# Single substitutions in a nanobody against a Lysobacter PIN-family protein

The target is the putative toxin-antitoxin system toxin component, PIN family, from a Lysobacter species.

Target sequence (possibly one domain of the protein): MAHQRGEPARGHAVTPPRLVLDTQVWLDLLVFDDPRVDALRTALQEGAAVALMDPRMHAELVRVLGYPALSLDAARAAAVARDASLLSQRVDLPDPVPAGLPRCRDPDDQMFVELAIIARVDALLSRDRALLRMARRLRREGIDVLEPADWRAAAAPQISKR

Starting nanobody, numbered sequentially along the chain: QVQLQESGGGSVQAGGSLRLSCVASGSVSAILLSDWYRQAPGKQRELVAGIDLADWTNYGDFVKGRFTISRDNAKNTVYLQMDSLKPEDTAVYYCAADIITRGDTNRKYWGHGTQVTVSS

Predicted structure:
């Protein structure tokens, strides 16, 4: 952080980690206020991490916010949806999505895998066993699959070359 | 019960414009998602546009900026403004919505469709 800006010629690859969060993680952050994800919440709020979201994921979150078990009225559901939009960066994937991507056993979770790979994110956060079991396959793509409680903000950014 | 009613379809020359409306009536507590789909003869139904309660919008790739979805919450109405229409846009257009009713049930509802015909 105290790294001074000296000269333009020196390469410096400082980017916040880019994340995909499944729907349950969004609920943990915004509906349940789960303290086990406080580090993630703080990082997103401060821009120390960037969550990516596409329209399919946003639509699923909105549908889930309407489920009776959550007991949210319309105003609260809209506020949560807006907060998720404000904490995320929209990505629009090709339609159709490229063939040959790794397949999740749960087809409802495939959209998270697709975004993570195509947008080349650093991590996919989930508590779902179907996504967690893909960790080895996604690591070959450079993507960590973690439970949200295990995610940690990186230390001070390091200079790296592509 | 909840009903969706489309209006605004009709015939127009290529390059013209139409505005579709979809009104939700009945025991509506909240509209979570509103979508327009279309189906041409011999083709599969396809998403044209969607809008949610946080005003996120989504468009089919074929739209290419020609159509705009919007909503008026006070009227429980969703609109599709269609500009620069092409003969390929000829189809039956359907409104769909995910709605919470007064009984706190989240269900998907469909309208009966409205015909759009674009002649060259």
């Amino acid at each position: 952080m105290a790294h001074q800006r000296g000269e333009p010629a020196r390469g410096h690859a400082v980017t916040p980690p880019r994340l995909v969060l499944d729907t349950q993680v969004w609920l943990d952050l915004l509906v349940f206020d789960d303290p086990r994800v406080d580090a993630l919440r703080t990082a997103l709020q401060e821009g120390a991490a960037v969550a990516l979201m596409d329209p399919r994921m946003h639509a699923e979150l909105v549908r889930v916010l309407g489920y009776p078990a959550l007991s949210l009225d319309a105003a609260r559901a809209a506020a949560v949806a807006r907060d998720a939009s404000l904490l995320s960066q929209r990505v629009d994937l090709p339609d159709p999505v490229p063939a040959g991507l790794p397949r999740c056993r749960d087809p409802d979770d495939q959209m998270f895998v697709e975004l993570a790979i195509i947008a080349r994110v650093d991590a996919l956060l989930s508590r779902d066993r179907a996504l967690l079991r893909m960790a080895r396959r996604l690591r070959r793509e450079g993507i960590d699959v973690l439970e949200p409680a295990d995610w940690r903000a990186a230390a001070a950014p390091q200079i790296s070359k592509r | 019960q909840v009903q969706l009613q489309e209006s605004g379809g009709g015939s127009v020359q290529a390059g013209g414009s139409l505005r579709l409306s979809c009104v939700a009536s009945g025991s509506v507590s909240a509209i979570l998602l509103s979508d327009w789909y279309r189906q041409a003869p011999g083709k599969q139904r396809e998403l044209v546009a969607g809008i949610d309660l946080a005003d996120w919008t989504n468009y089919g790739d074929f739209v290419k900026g020609r159509f705009t979805i919007s909503r008026d919450n006070a009227k429980n109405t969703v609109y599709l403004q269609m500009d620069s229409l092409k003969p390929e846009d000829t189809a039956v257009y359907y409104c769909a919505a995910d709605i919470i009713t007064r009984g706190d049930t989240n269900r998907k509802y469909w309208g009966h469709g409205t015909q759009v015909t674009v002649s060259s």

All structures and binding effects here are model predictions, and experiments might show something different.

## 1. T57->E

With T57->E in the binder's CDR2, predicted binding suffers. Both threonine and glutamate hydrogen-bond to target R90 through their backbone, so the added negative charge brings no new interaction with this arginine. The contacts do not explain the decline, and the starting sequence remains the working design.

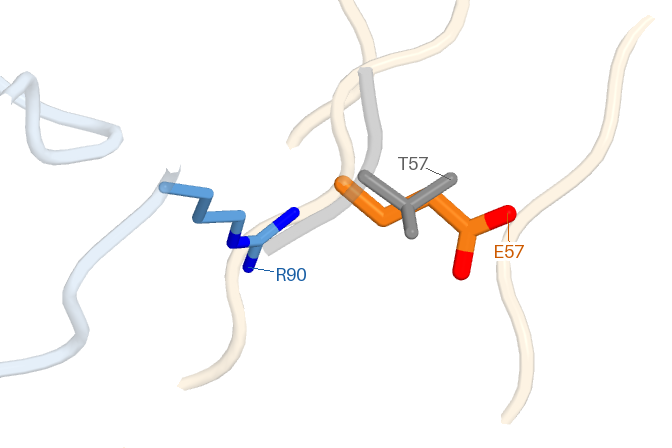
T57->E beside target R90, with the old side chain in gray, the new one in orange and the target in blue. In every panel, a dashed line is a polar contact in that particular model; the text goes by what most predictions agree on, which may be fewer bonds.

## 2. L33->G

L33->G, in CDR1, appears highly detrimental to predicted binding. The leucine rests against A59, V62 and R63 on a target helix, whereas the mutant cannot be placed on the target with confidence. Glycine has no side chain to cover this largely nonpolar patch and also loosens the backbone, either of which could contribute. L33 stays.

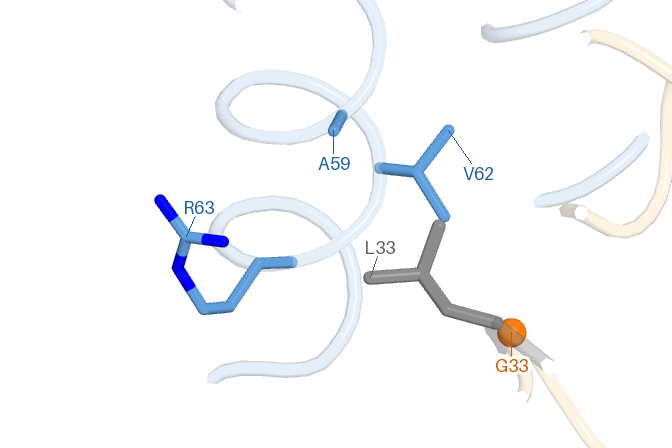
L33->G with target A59, V62 and R63.

## 3. D98->Y

Once D98->Y is introduced in CDR3, the nanobody is predicted to become a much weaker binder. The aspartate forms a salt bridge with target R63, and no reliable complex emerges with tyrosine. Losing the negative charge is a plausible cause, especially as binder K108 also lies near that arginine, though the ring may simply be too bulky. D98 is retained.

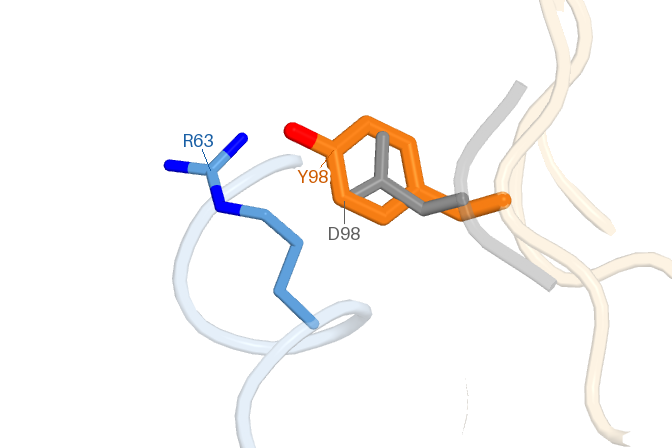
D98->Y with target R63.

## 4. W56->Y

With W56->Y in CDR2, computed binding improves greatly. Tryptophan spreads across target M53, D54, P55, H58, S85 and R90 and hydrogen-bonds to S85, while tyrosine touches only P55, H58 and R90. Elsewhere, binder L32 gains contact with target G66, and binder L53 leaves target V62.

A broader footprint is thus not necessarily better. The smaller ring may let the nanobody seat more comfortably, although the contacts alone do not account for so large a gain. This mutant becomes the working design.

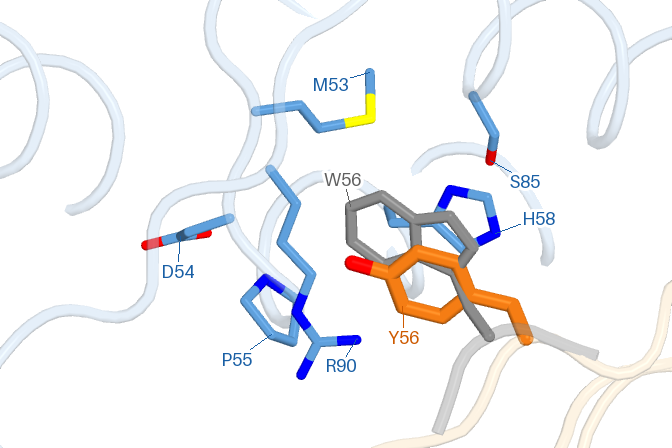
W56->Y with target M53, D54, P55, H58, S85 and R90.

## 5. L53->E

L53->E, also in CDR2, appears very harmful to predicted binding. In the working design, the leucine lies on a helical face formed by target A74, A77 and A78. The mutant has no dependable binding pose. Alanine side chains cannot compensate a carboxylate for the water it sheds on burial, which probably makes this patch a poor place for charge. L53 is kept.

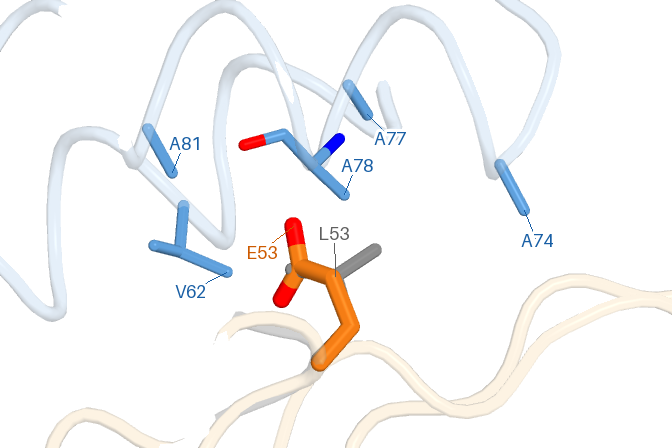
L53->E laid onto the earlier design's pose, with target V62, A74, A77, A78 and A81.

## 6. Y56->G

Once Y56->G is introduced, the nanobody is expected to bind far more weakly. Glycine removes the ring that meets target P55, H58 and R90, and the position of the binder becomes uncertain. The earlier benefit of replacing tryptophan therefore seems to involve more than clearing space: the site still needs to be filled. Y56 remains.

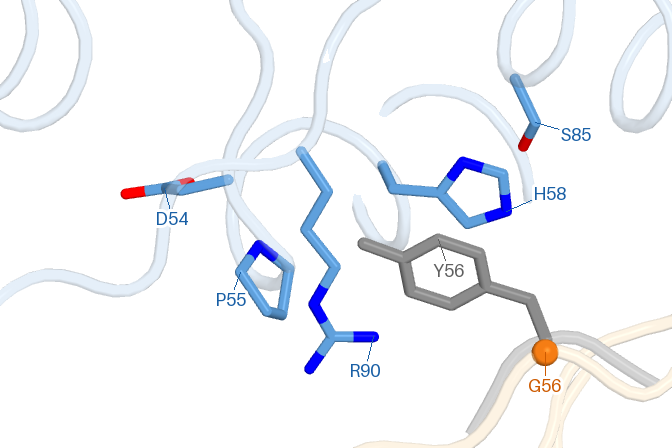
Y56->G laid onto the earlier design's pose, with target D54, P55, H58, S85 and R90.

## 7. D104->G

In the case of D104->G in CDR3, predicted binding is essentially unaffected. Aspartate and glycine both merely graze target P68. This side chain appears to contribute little at the edge of the interface, so the change to glycine is tolerated here as it is not at binder positions 33 and 56. The working design keeps D104.

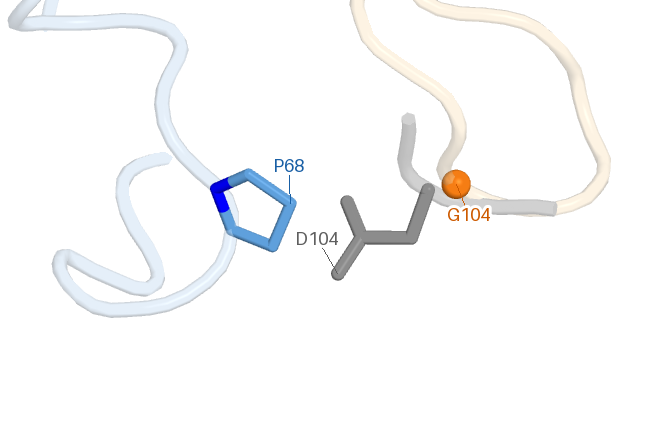
D104->G with target P68.

## 8. A30->Y

A30->Y, in CDR1, appears beneficial to modelled binding. Alanine only brushes target A74, whereas tyrosine lies against D73 and A74 and hydrogen-bonds to the backbone of L72. Binder L32 also picks up target V62, and binder I100 picks up target G66. The larger side chain probably helps by extending the interface to where a target loop enters a helix. Y30 joins Y56 in the working design.

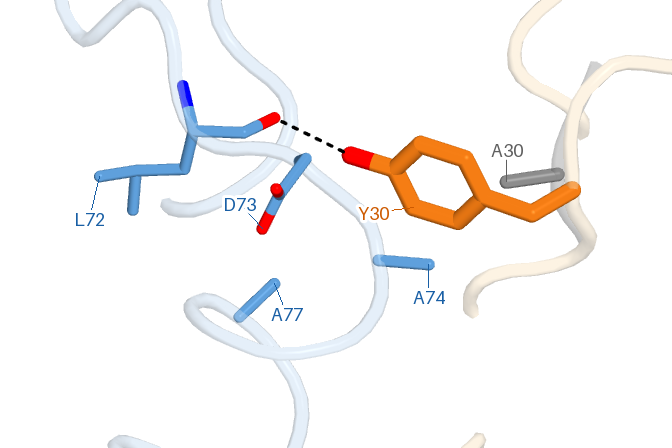
A30->Y with target L72, D73, A74 and A77.

## 9. L53->I

Once L53->I is introduced, the nanobody is predicted to bind about as tightly as before. Leucine now contacts target A77 and A78, and isoleucine reaches A74 as well. Binder A54 gains target A81, while binder L32 loses target G66. Set against the glutamate result, this suggests that the alanine patch needs nonpolar character more than a particular branching pattern. L53 stays in place.

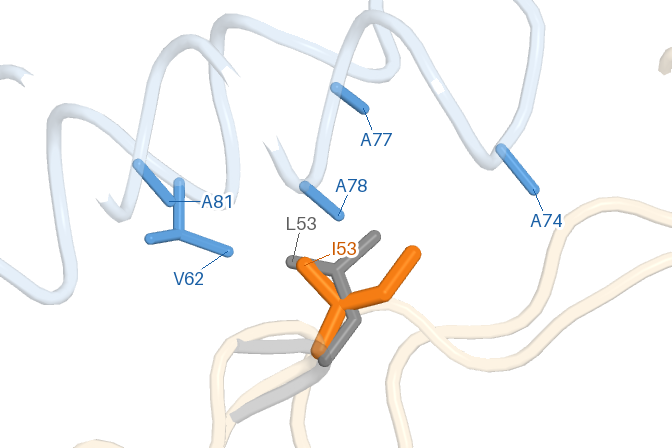
L53->I with target V62, A74, A77, A78 and A81.

## 10. I100->V

With I100->V in CDR3, predicted binding improves. Both residues sit against target G66, so the visible differences lie further along the loop. Binder T105 gains contact with target P68, and binder N106 gains target Y67 while giving up a hydrogen bond to the G66 backbone. Glycine leaves the target's main chain exposed, and the shorter valine may allow CDR3 to settle more closely around it. V100 is carried forward with Y30 and Y56.

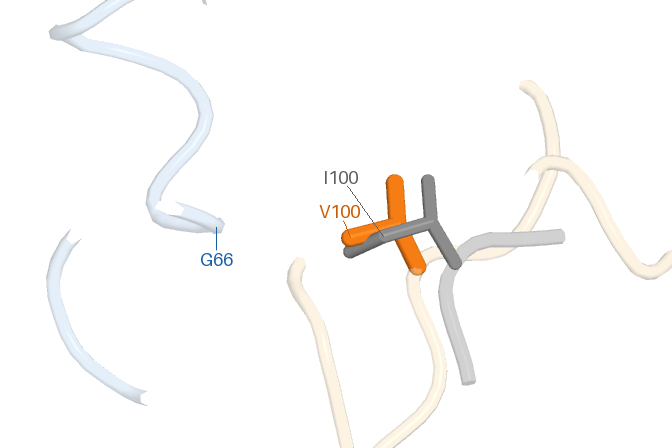
I100->V with target G66.

## 11. Y56->L

Y56->L appears detrimental to computed binding. Leucine keeps the contact with target H58 but loses those with P55 and R90. Binder D98 regains its salt bridge to target R63, yet this does not make up the difference. Flat aromatic rings pack well against proline and arginine, and of the residues tried here, tyrosine seems to offer the best combination of shape and size. Y56 is retained.

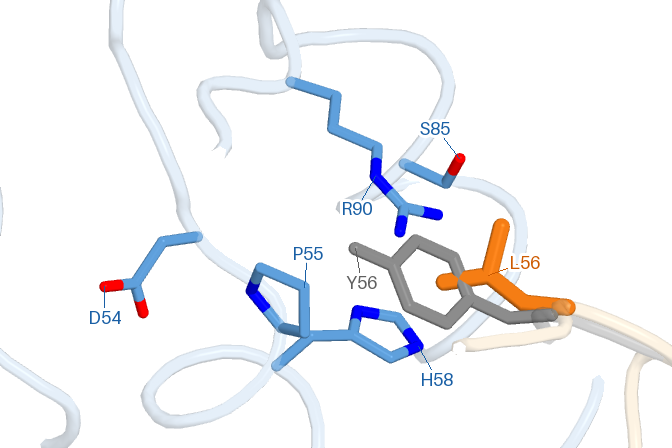
Y56->L with target D54, P55, H58, S85 and R90.

## 12. Y30->M

Once Y30->M is introduced, the nanobody is expected to be neither a tighter nor a weaker binder. Methionine preserves the packing on target D73 and A74 but lacks the hydrogen bond to L72, and binder N106 no longer rests on target G66. The advantage of tyrosine over alanine therefore probably owes more to reach and packing than to its hydroxyl group. The working design is unchanged.

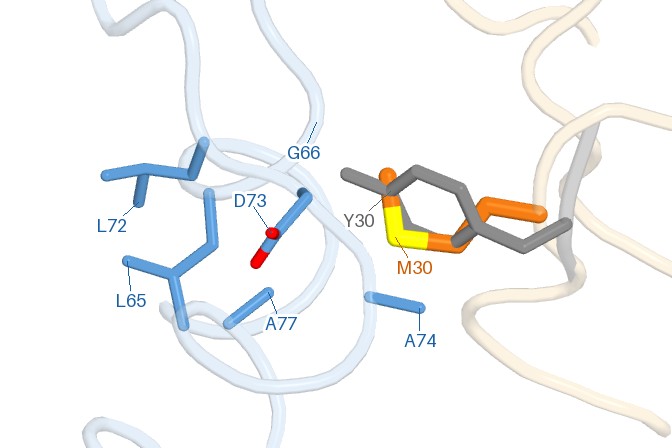
Y30->M with target L65, G66, L72, D73, A74 and A77.

## 13. Y30->W

As for Y30->W, modelled binding is little changed. Tryptophan also forgoes the hydrogen bond to target L72, but it covers G66 and A77 in addition to D73 and A74. Binder V100 meanwhile loses its own contact with G66, which may offset the wider coverage. The site seems to accept large side chains of quite different shapes. Y30 is kept.

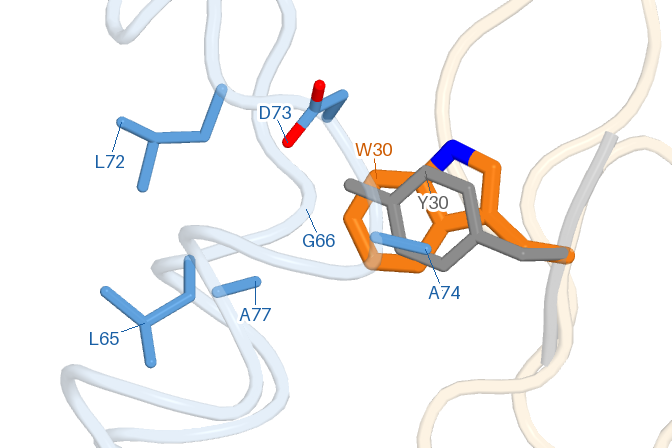
Y30->W with target L65, G66, L72, D73, A74 and A77.

## 14. N106->T

N106->T, in CDR3, appears inconsequential for predicted binding. Asparagine hydrogen-bonds to the backbone of target R63 and contacts G66 and Y67. Threonine bonds to the G66 backbone instead and still packs on that residue, but it misses Y67, and binder T105 loses target P68. One main-chain hydrogen bond may stand in for another at this helix end. N106 remains.

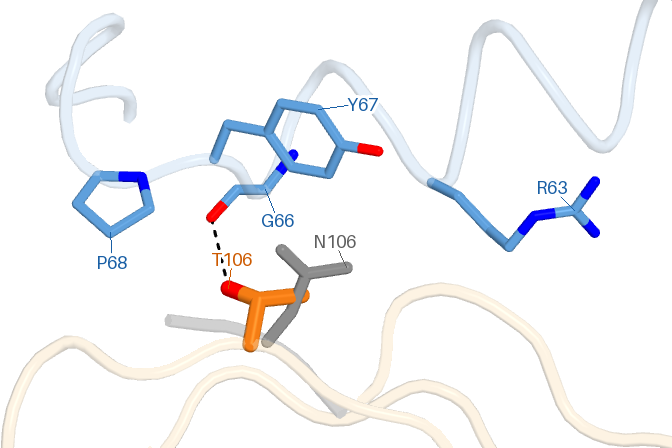
N106->T with target R63, G66, Y67 and P68.

## 15. D52->Y

Once D52->Y is introduced in CDR2, the nanobody is predicted to be a far weaker binder. The aspartate hydrogen-bonds to target H58 and lies against V62, while the mutant yields no trustworthy pose. Tyrosine likely crowds this spot against the helix and disrupts the bond to the histidine, though the two effects cannot be separated. D52 is retained.

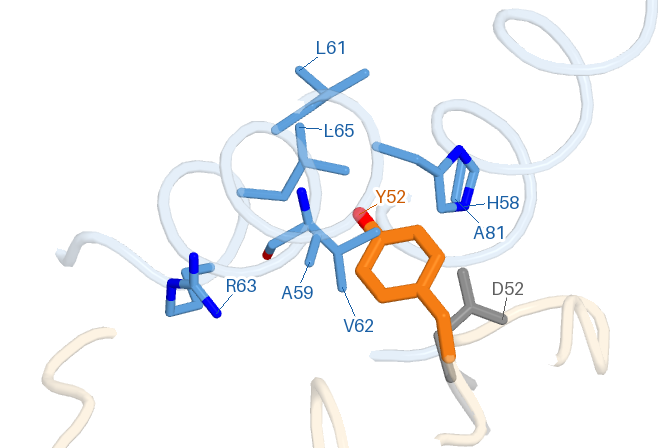
D52->Y laid onto the earlier design's pose, with target H58, A59, L61, V62, R63, L65 and A81.

## Final design and target preferences

The best design combines A30->Y, W56->Y and I100->V. It has a confidently modelled interface and is predicted to bind far better than the starting nanobody.

Final sequence: QVQLQESGGGSVQAGGSLRLSCVASGSVSYILLSDWYRQAPGKQRELVAGIDLADYTNYGDFVKGRFTISRDNAKNTVYLQMDSLKPEDTAVYYCAADIVTRGDTNRKYWGHGTQVTVSS

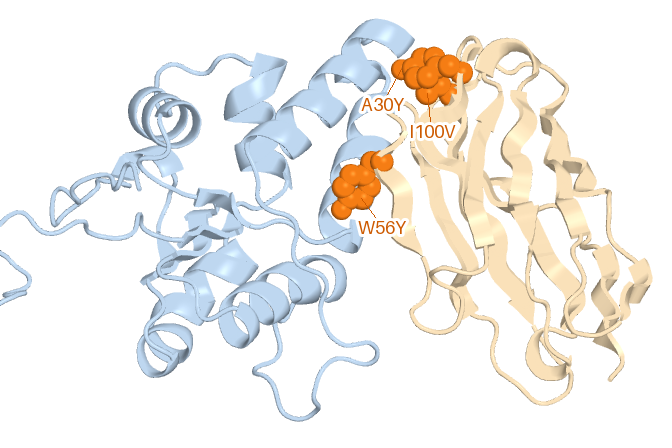
The final complex, with the target in pale blue, the binder in pale orange and the side chains that differ from the start as orange spheres.

The predictions favor a binder that covers the target helix running from P55 to G66 with well-fitted side chains. At binder position 56, they prefer tyrosine against target P55, H58 and R90 over tryptophan, leucine or glycine. They also favor keeping L33 on target A59, V62 and R63, along with the small acidic residues D52 at target H58 and D98 near target R63. In the final model, D98 touches R63 without forming the salt bridge, so the importance of its charge is uncertain.

On the neighboring helix, the target's alanine patch suits leucine or isoleucine at binder position 53. Target D73 and A74 suit a large residue at position 30, whether tyrosine, methionine or tryptophan. In CDR3, valine is preferred to isoleucine at position 100 beside target G66, while position 104 tolerates glycine and position 106 tolerates threonine.

The predictions argue most strongly against glycine at binder position 33 or 56, tyrosine in place of D52 or D98, and glutamate at position 53. Glutamate at position 57 is also disfavored, though less severely.